# Side-chain swaps in a minibinder against a bacterial cupin

The target was a bacterial cupin domain-containing protein, possibly a single domain of it. The site lay mostly on its β-strands, with some neighboring loops, and was faced by a 94-residue minibinder.

Target sequence: MISRKVVSGEREMLVQVYLKKGAMIPKHAHESEQMTYVLQGRVKFLVAGDEVLVSEGEVLVIPSGVEHQAEVLDDTFEIDFFSPARHDWLGAKLTRDDSNETATT

Starting binder: VERARLFRIDPSLDANGDLVLRARLLNEPPPRDPAVLEFYLRSEDTLVLRIRKADGEETYAEIEIKVRDPETARELAEVLREALRERARERRRR

Here is the predicted structure of the unmutated complex.
């Protein structure tokens, strides 16, 4: 359902993400501010209880420490940016990826 | 307390073929100030994604990524640039 490639630097991270319709990203939070650029597809986020639909061509900015989760409404290609890049061990419970750049995201 | 902000990005190509990324905040009461998205290599090893007011100094969001491998940074910039160029070309339909 979810395929990720992590491009890491000293402080991580940019993540290329392919998501199948119906994929779920469980609720989590991290210190990093997140920008999610949906280049194709459509993802419904809940961010601190607020529902935000992110469609093709849109960027969602999630502030540091804010709890969020997501449901993928259409097959989606997105690029996620994190800063500070340190995502912690707290990465979403996305168990496997096709790339082995860094352990989790 | 900050809340999530949603921006619409309207990519286009200028006369030189360079990307122009205009941004518009969607999920707050009417934004009066247009925004721009900047995506660029600040140096050989640093990618920057920044959303700011078009006519101001205020930054809405900025993330920079220091990449250990310059070839990887270039490859990624090319992937993103091509995706955005494809979006820009789609807007040319009549």
């Amino acid at each position: 359902m979810i395929s990720r490639k992590v491009v890491s630097g000293e402080r991580e991270m940019l993540v290329q993400v392919y998501l199948k319709k119906g994929a779920m990203i469980p609720k989590h939070a991290h210190e990093s501010e997140q920008m999610t650029y949906v280049l194709q597809g459509r993802v419904k986020f809940l961010v601190a209880g607020d529902e935000v639909l992110v469609s093709e061509g849109e960027v969602l900015v999630i502030p540091s420490g804010v709890e969020h989760q997501a449901e993928v409404l259409d097959d989606t290609f997105e690029i996620d940016f994190f800063s500070p890049a340190r995502h912690d061990w707290l990465g979403a419970k996305l168990t496997r990826d096709d790339s082995n750049e860094t352990a989790t995201t | 307390v900050e809340r999530a902000r949603l921006f619409r990005i309207d990519p286009s190509l200028d006369a030189n073929g360079d990307l122009v990324l205009r941004a518009r905040l969607l999920n707050e009461p009417p934004p009066r100030d247009p925004a721009v998205l900047e995506f660029y290599l600040r140096s050989e090893d640093t990618l920057v994604l920044r959303i700011r007011k078009a006519d101001g100094e205020e930054t809405y969001a900025e993330i920079e990524i220091k990449v250990r491998d310059p070839e990887t940074a270039r490859e990624l910039a090319e992937v993103l640039r091509e995706a955005l160029r494809e979006r820009a070309r789609e807007r040319r339909r009549r």

All structures and binding effects were computed, not measured. Each trial made swaps in the baseline, the best binder so far, and only predicted improvements were carried forward.

## Trial 1

Per the model, binding after Ile9→Leu/Glu64→Gly fell far below the baseline. Ile9, in the binder's first strand, had rested against target Tyr37 and Val59 and made a backbone hydrogen bond to Gly57. Glu64, in the fifth strand, had only grazed target Ser83. The variant could not be placed reliably, so its contacts were unknown.

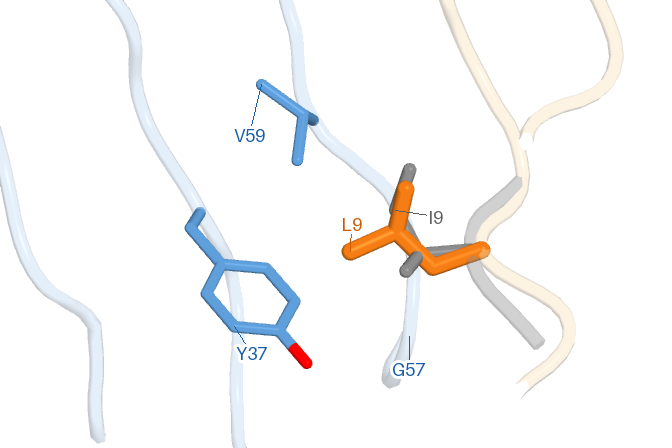
Ile9→Leu near target Tyr37, Gly57 and Val59, with the old side chain gray, the new one orange and target residues blue. Here and below, any dashes link polar atoms that lie close in one sampled model; only those that persist from model to model count as bonds in the text.

## Trial 2

Ile9→Leu/Ala83→His was predicted to be strongly affinity-reducing. Ala83, in the binder's helix, had only brushed target Leu39, and again no dependable complex emerged. The shared swap cast suspicion on Leu9: isoleucine's β-branching favors strands and may have suited this pairing better.

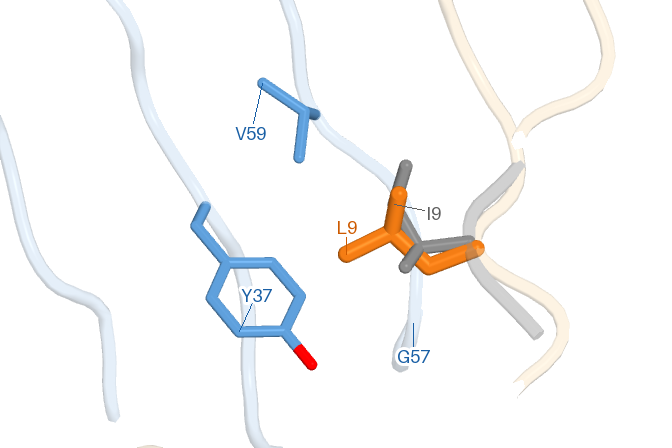
Ile9→Leu beside target Tyr37, Gly57 and Val59.

## Trial 3

Versus the baseline, Leu47→Val/Leu49→Val was predicted to be about as good a binder. Both swaps shortened fourth-strand side chains. Position 47 lost its faint contact with target Leu14, while position 49 gave up Met35 but kept Phe81. Those lost contacts appeared dispensable.

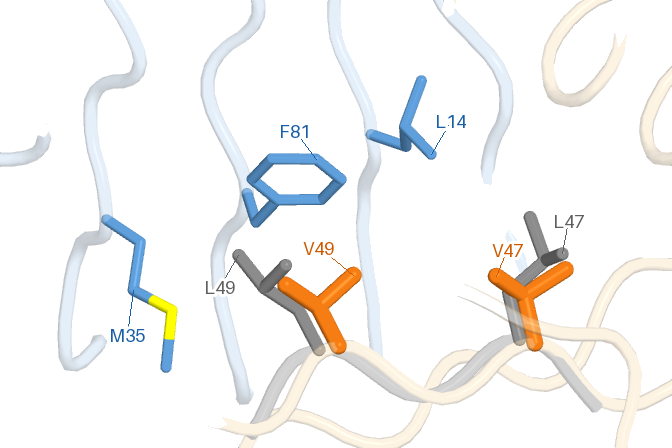
Leu49→Val and Leu47→Val with target Leu14, Met35 and Phe81.

## Trial 4

Arg68→Glu/Thr72→Glu left predicted binding flat. Loop residue Arg68 had lain against target Gly9 and Glu10, and its replacement put like charges close together. In the helix, Glu72 kept only a trace of threonine's contact with target Val7. Solvent may have screened the repulsion.

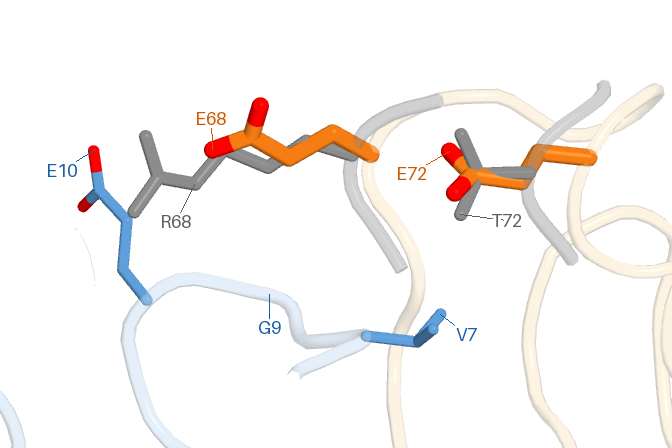
Arg68→Glu and Thr72→Glu near target Val7, Gly9 and Glu10.

## Trial 5

Predicted affinity after Arg8→Asn/Leu26→Met was reduced. First-strand Arg8 and loop residue Leu26 had both leaned on target Glu58. Asn8 only skimmed Gly57 and Glu58, and Met26 made no consistent contact. Binder contacts with target Val7, Gly9 and Gln34 also disappeared. Losing a long, positive side chain beside the glutamate plausibly contributed.

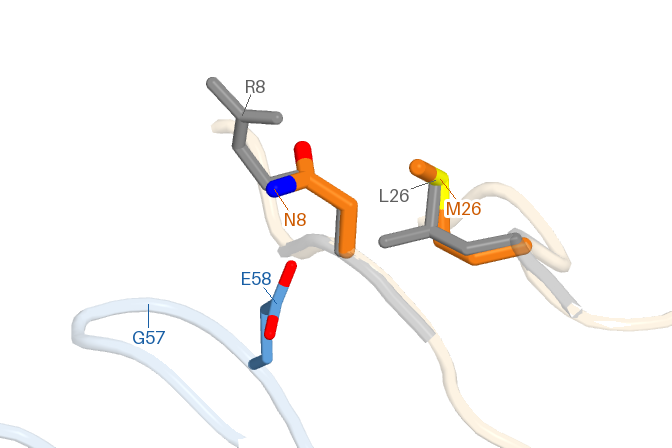
Arg8→Asn and Leu26→Met near target Gly57 and Glu58.

## Trial 6

The computed outcome for Arg5→Lys/Leu49→Met was a wash. Lys5 preserved the first strand's backbone hydrogen bond to target Val61, which needs no particular side chain. Met49, flexible and nonpolar, covered target Met35 and Phe81 as leucine had. Contacts lost elsewhere, with target Gly9, Gln34 and Glu58, carried no evident cost.

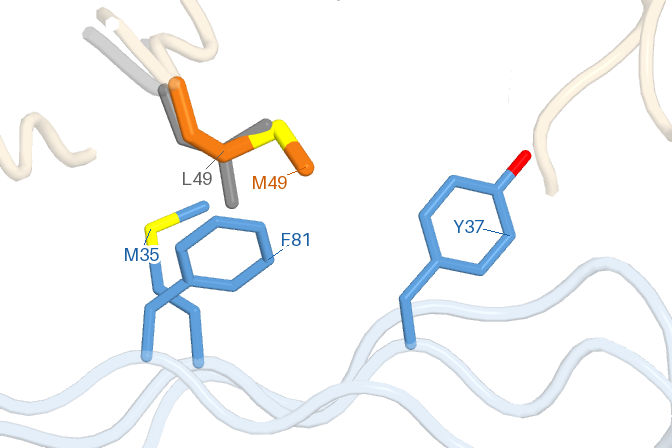
Leu49→Met with target Met35, Tyr37 and Phe81.

## Trial 7

Per the model, binding after Val67→Phe/Val79→Phe moved upward, making this the new baseline. Loop residue Val67 had scarcely reached target Ser8 and Gly9, whereas Phe67 settled against Val7 and Ser8. In the helix, position 79 went from grazing target Gln16 to meeting Phe77 and Ile79. The larger rings probably covered nonpolar surface beyond valine's reach, outweighing contacts lost elsewhere with target Gln34 and Phe81.

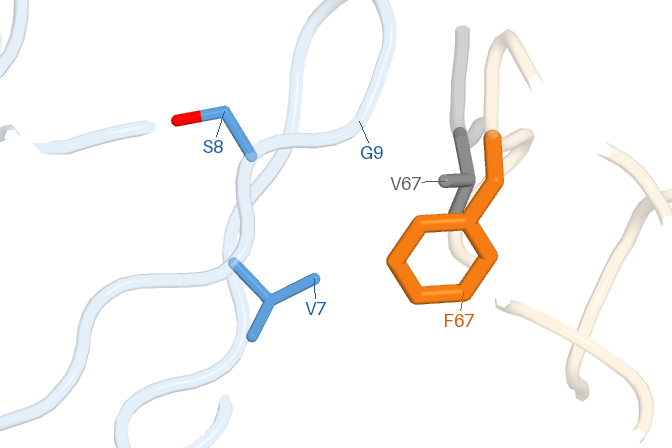
Val67→Phe beside target Val7, Ser8 and Gly9.

## Trial 8

Glu2→Pro/Leu80→Ile was predicted to be affinity-enhancing and became the baseline. Pro2 sat against target Pro63 as glutamate had, perhaps stiffening the binder's opening loop. Helix position 80 shifted from target Leu39 to Ile79, remaining in nonpolar company. The contacts did not reveal which swap mattered.

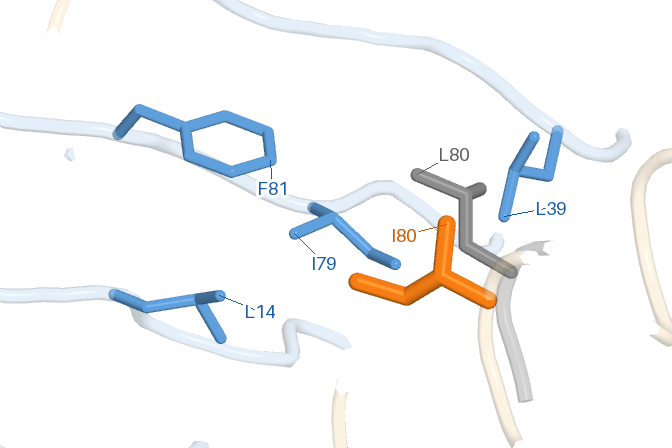
Leu80→Ile among target Leu14, Leu39, Ile79 and Phe81.

## Trial 9

Versus the baseline, Ala61→Tyr/Leu84→His was predicted to be a far weaker binder. Fifth-strand Tyr61 retained alanine's contacts with target Met35 and Val61. In the helix, His84 stayed against target Tyr37 and added a hydrogen bond to it. However, binder Ile51 lost target Val59, and binder Phe67 lost Ser8. Tyrosine may have crowded the interface, or histidine may have been too polar for its spot.

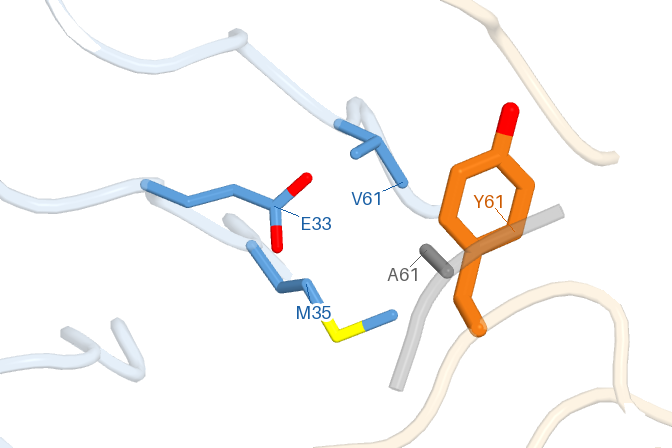
Ala61→Tyr near target Glu33, Met35 and Val61.

## Trial 10

Leu6→Trp/Ile9→Phe sent predicted binding sharply down. First-strand Leu6 had nestled among target Val52, Val54, Glu58 and Leu60, with binder Ile9 against Tyr37 and Val59. The variant had no trustworthy placement. Bulky rings may have obstructed the close approach needed for strand pairing.

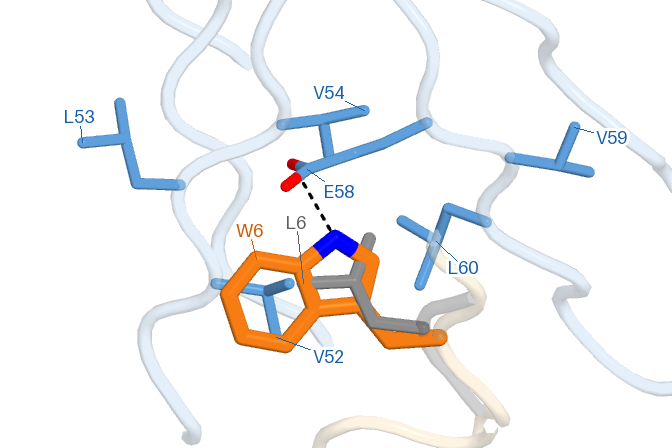
Leu6→Trp among target Val52, Leu53, Val54, Glu58, Val59 and Leu60.

## Trial 11

Predicted affinity after Arg3→Gln/Ala61→Met was greatly reduced. Loop position 3 traded faint contacts with target Val61 and Pro63 for firmer ones with Ala48 and Val66. Met61 added target Glu33 to Met35 and Val61. Binder Val-facing residue Ile51 lost both target Val59 and Met35, while binder Ile63 lost Phe82 and Ile65 regained Phe81. Both enlargements at 61 had now coincided with Ile51 losing contact, suggesting that alanine left needed room.

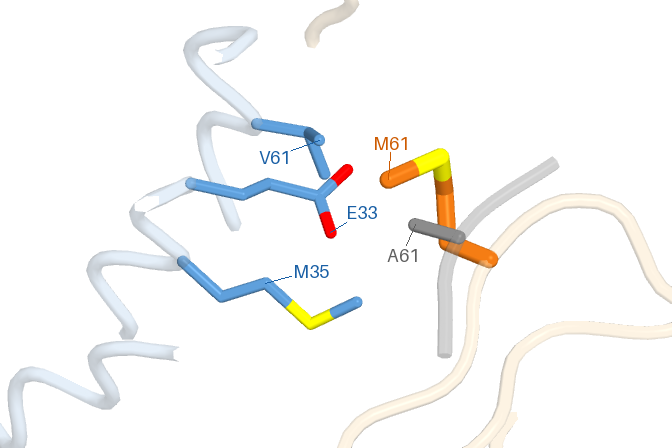
Ala61→Met near target Glu33, Met35 and Val61.

## Trial 12

The computed outcome for Pro2→Glu/Phe67→Val, which restored two starting residues, was a large loss. Glu2 still met target Pro63, but Val67 no longer held Val7 or Ser8. Neighboring binder Lys66 lost its backbone hydrogen bond and packing with target Glu10. Gains at target Gly57 and Phe81 did not compensate, consistent with the ring anchoring this loop.

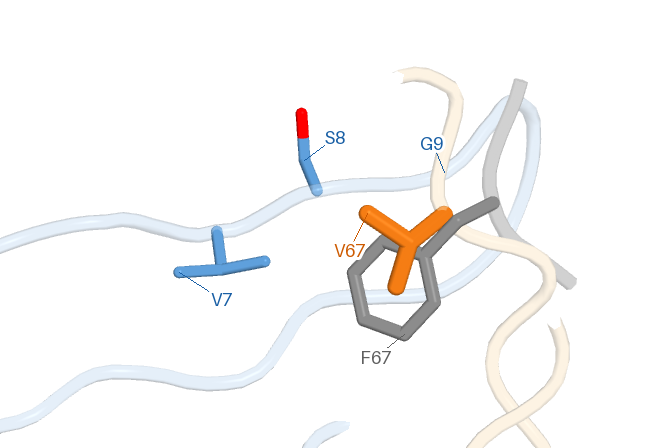
Phe67→Val beside target Val7, Ser8 and Gly9.

## Trial 13

Per the model, binding after Pro2→Thr/Lys66→Tyr moved steeply downward. Thr2 made only glancing contact with target Pro63 and Val66. Fifth-strand Tyr66 kept the backbone hydrogen bonds to target Glu10 and Glu12 but lost lysine's packing with Glu10. Binder Arg68 gained a salt bridge to that glutamate, and binder Phe79 reached target Gln16. Losing proline's fit or lysine's charge could have outweighed these gains.

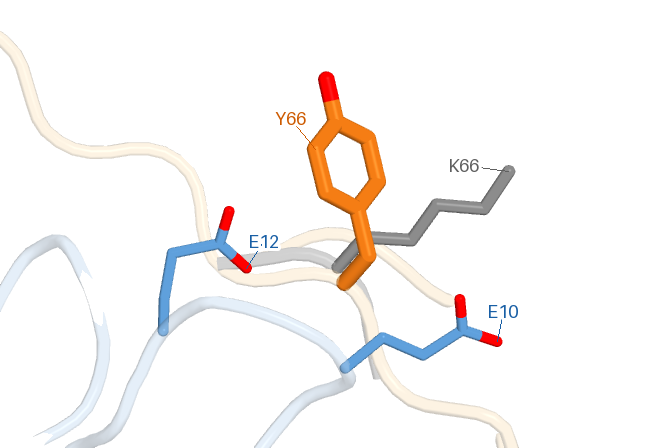
Lys66→Tyr near target Glu10 and Glu12.

## Trial 14

Leu6→Tyr/Glu64→Tyr was predicted to be strongly affinity-reducing, and its binding geometry was unresolved. Glu64 had been marginal, just reaching target Glu12, whereas Leu6 had occupied the patch around target Val52, Val54 and Leu60. This second aromatic substitution suggested limited room at position 6, though neither was tested alone.

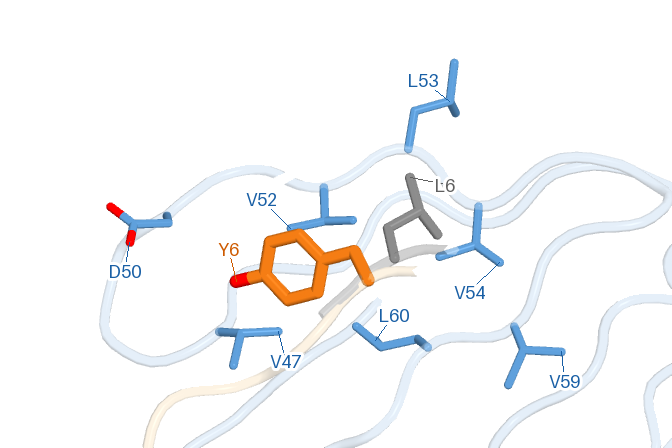
Leu6→Tyr near target Val47, Asp50, Val52, Val54 and Leu60.

## Trial 15

Versus the baseline, Ile51→Glu/Phe79→Gln was predicted to be a much weaker binder. Fourth-strand Ile51 had covered target Met35 and Val59, and binder Phe79 had met target Phe77. No convincing complex remained. Both swaps made hydrophobic contacts polar, and burying a charge at 51 would probably have been especially costly.

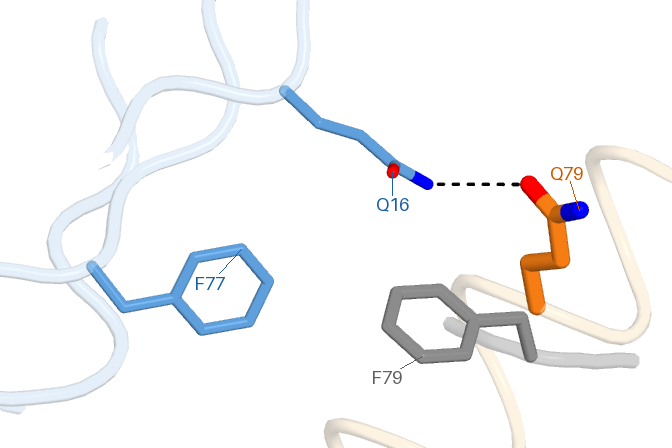
Phe79→Gln near target Gln16 and Phe77.

## Trial 16

Leu47→Val/Leu84→Met drove predicted binding far down and left the placement uncertain. Leu47 had only brushed target Leu14, while Leu84 had rested on target Tyr37. Val47 had been tolerated in trial 3, on an earlier baseline, so Met84 was the likelier cause. Leucine's branched shape may have mattered beyond its hydrophobicity.

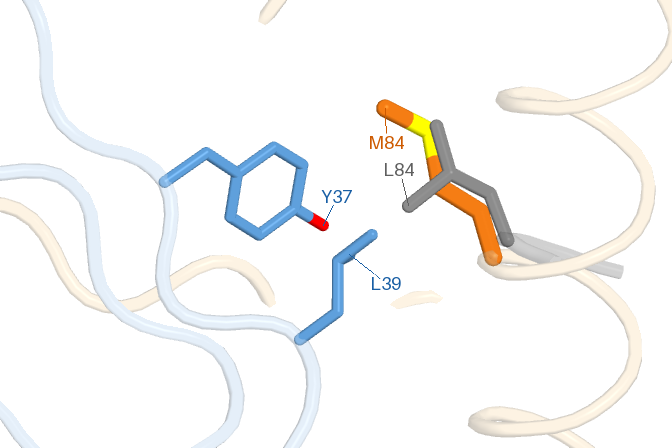
Leu84→Met beside target Tyr37 and Leu39.

## Trial 17

Predicted affinity after Glu64→Asp/Phe67→Val was reduced. Asp64 remained at the fringe of target Glu12. Val67 gave up Ser8 and scarcely reached Val7 on the target, and binder Lys66 again lost its packing with Glu10. Gains at target Gly57 and Phe81 recurred without offsetting the loss, strengthening the case for Phe67.

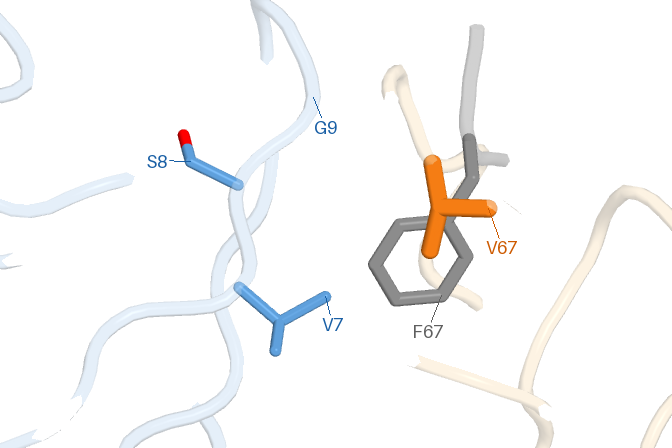
Phe67→Val near target Val7, Ser8 and Gly9.

## Trial 18

The computed outcome for Glu64→Gly/Ile65→Val was a gain, and both swaps were kept. Gly64 remained marginal to target Glu12 but removed a nearby negative charge. Fifth-strand Val65 kept isoleucine's contacts with target Glu12, Met13 and Leu14 and added Phe81. Binder Leu47 and Phe67 closed onto target Leu14, and Ile9 onto Gly57, although Lys66 lost its contacts with Glu10 and Glu12. Smaller residues may have allowed closer seating. Tolerance of Gly64 here also pointed toward Leu9 as the problem in trial 1.

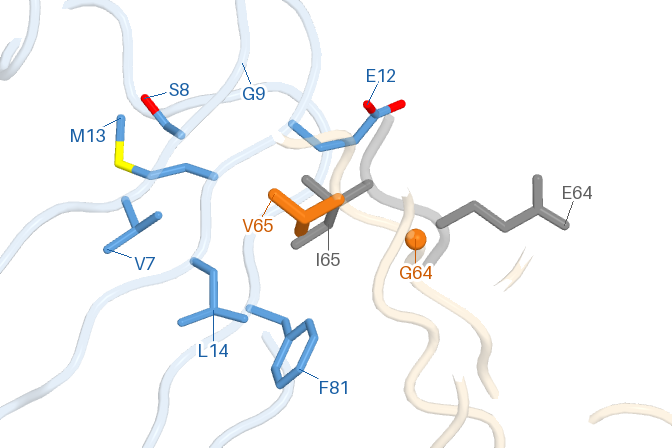
Ile65→Val and Glu64→Gly with target Val7, Glu12, Met13, Leu14 and Phe81.

## The final design

The trial 18 variant was the best overall, carrying Glu2→Pro/Glu64→Gly/Ile65→Val/Val67→Phe/Val79→Phe/Leu80→Ile. Its interface was confidently modelled, and its predicted binding was far better than the starting design's.

Final binder: VPRARLFRIDPSLDANGDLVLRARLLNEPPPRDPAVLEFYLRSEDTLVLRIRKADGEETYAEIGVKFRDPETARELAEFIREALRERARERRRR

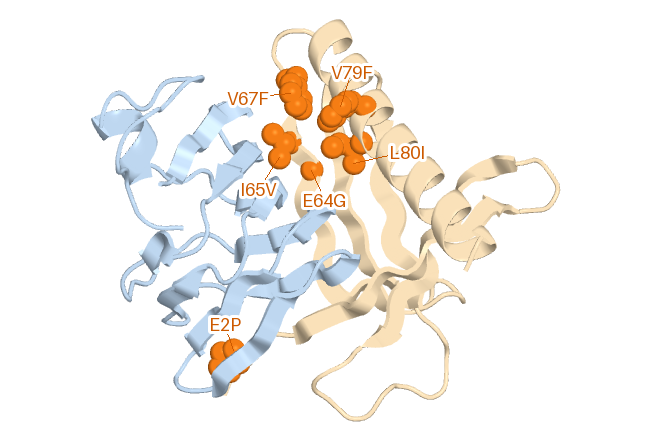
The final complex, with the target pale blue, the binder pale orange and side chains differing from the start as orange spheres.

## What this target wants

The predictions favored a binder strand paired through the backbones of positions 5, 7 and 9 with target Val61, Val59 and Gly57. Along it, they favored Leu6 against target Val52, Val54 and Leu60, Ile9 against Tyr37, and a positive Arg8 beside Glu58.

Over target Met35 and Phe81, the preferred binder surface was nonpolar: Ile51, Ile63 and Val65, a small Ala61, and leucine, valine or methionine at 49. Phe67 against target Val7 and Leu14 was the best-supported addition. Pro2, Gly64, Phe79 and Ile80 also belonged to improving pairs, though Phe79 kept no firm target contact in the final model.

The predictions disfavored aromatics at binder position 6, leucine or phenylalanine at 9, bulk at 61, polar replacements at 51 and 79, and histidine or methionine in place of Leu84. Because every swap came with a partner, these single-position preferences remained inferences.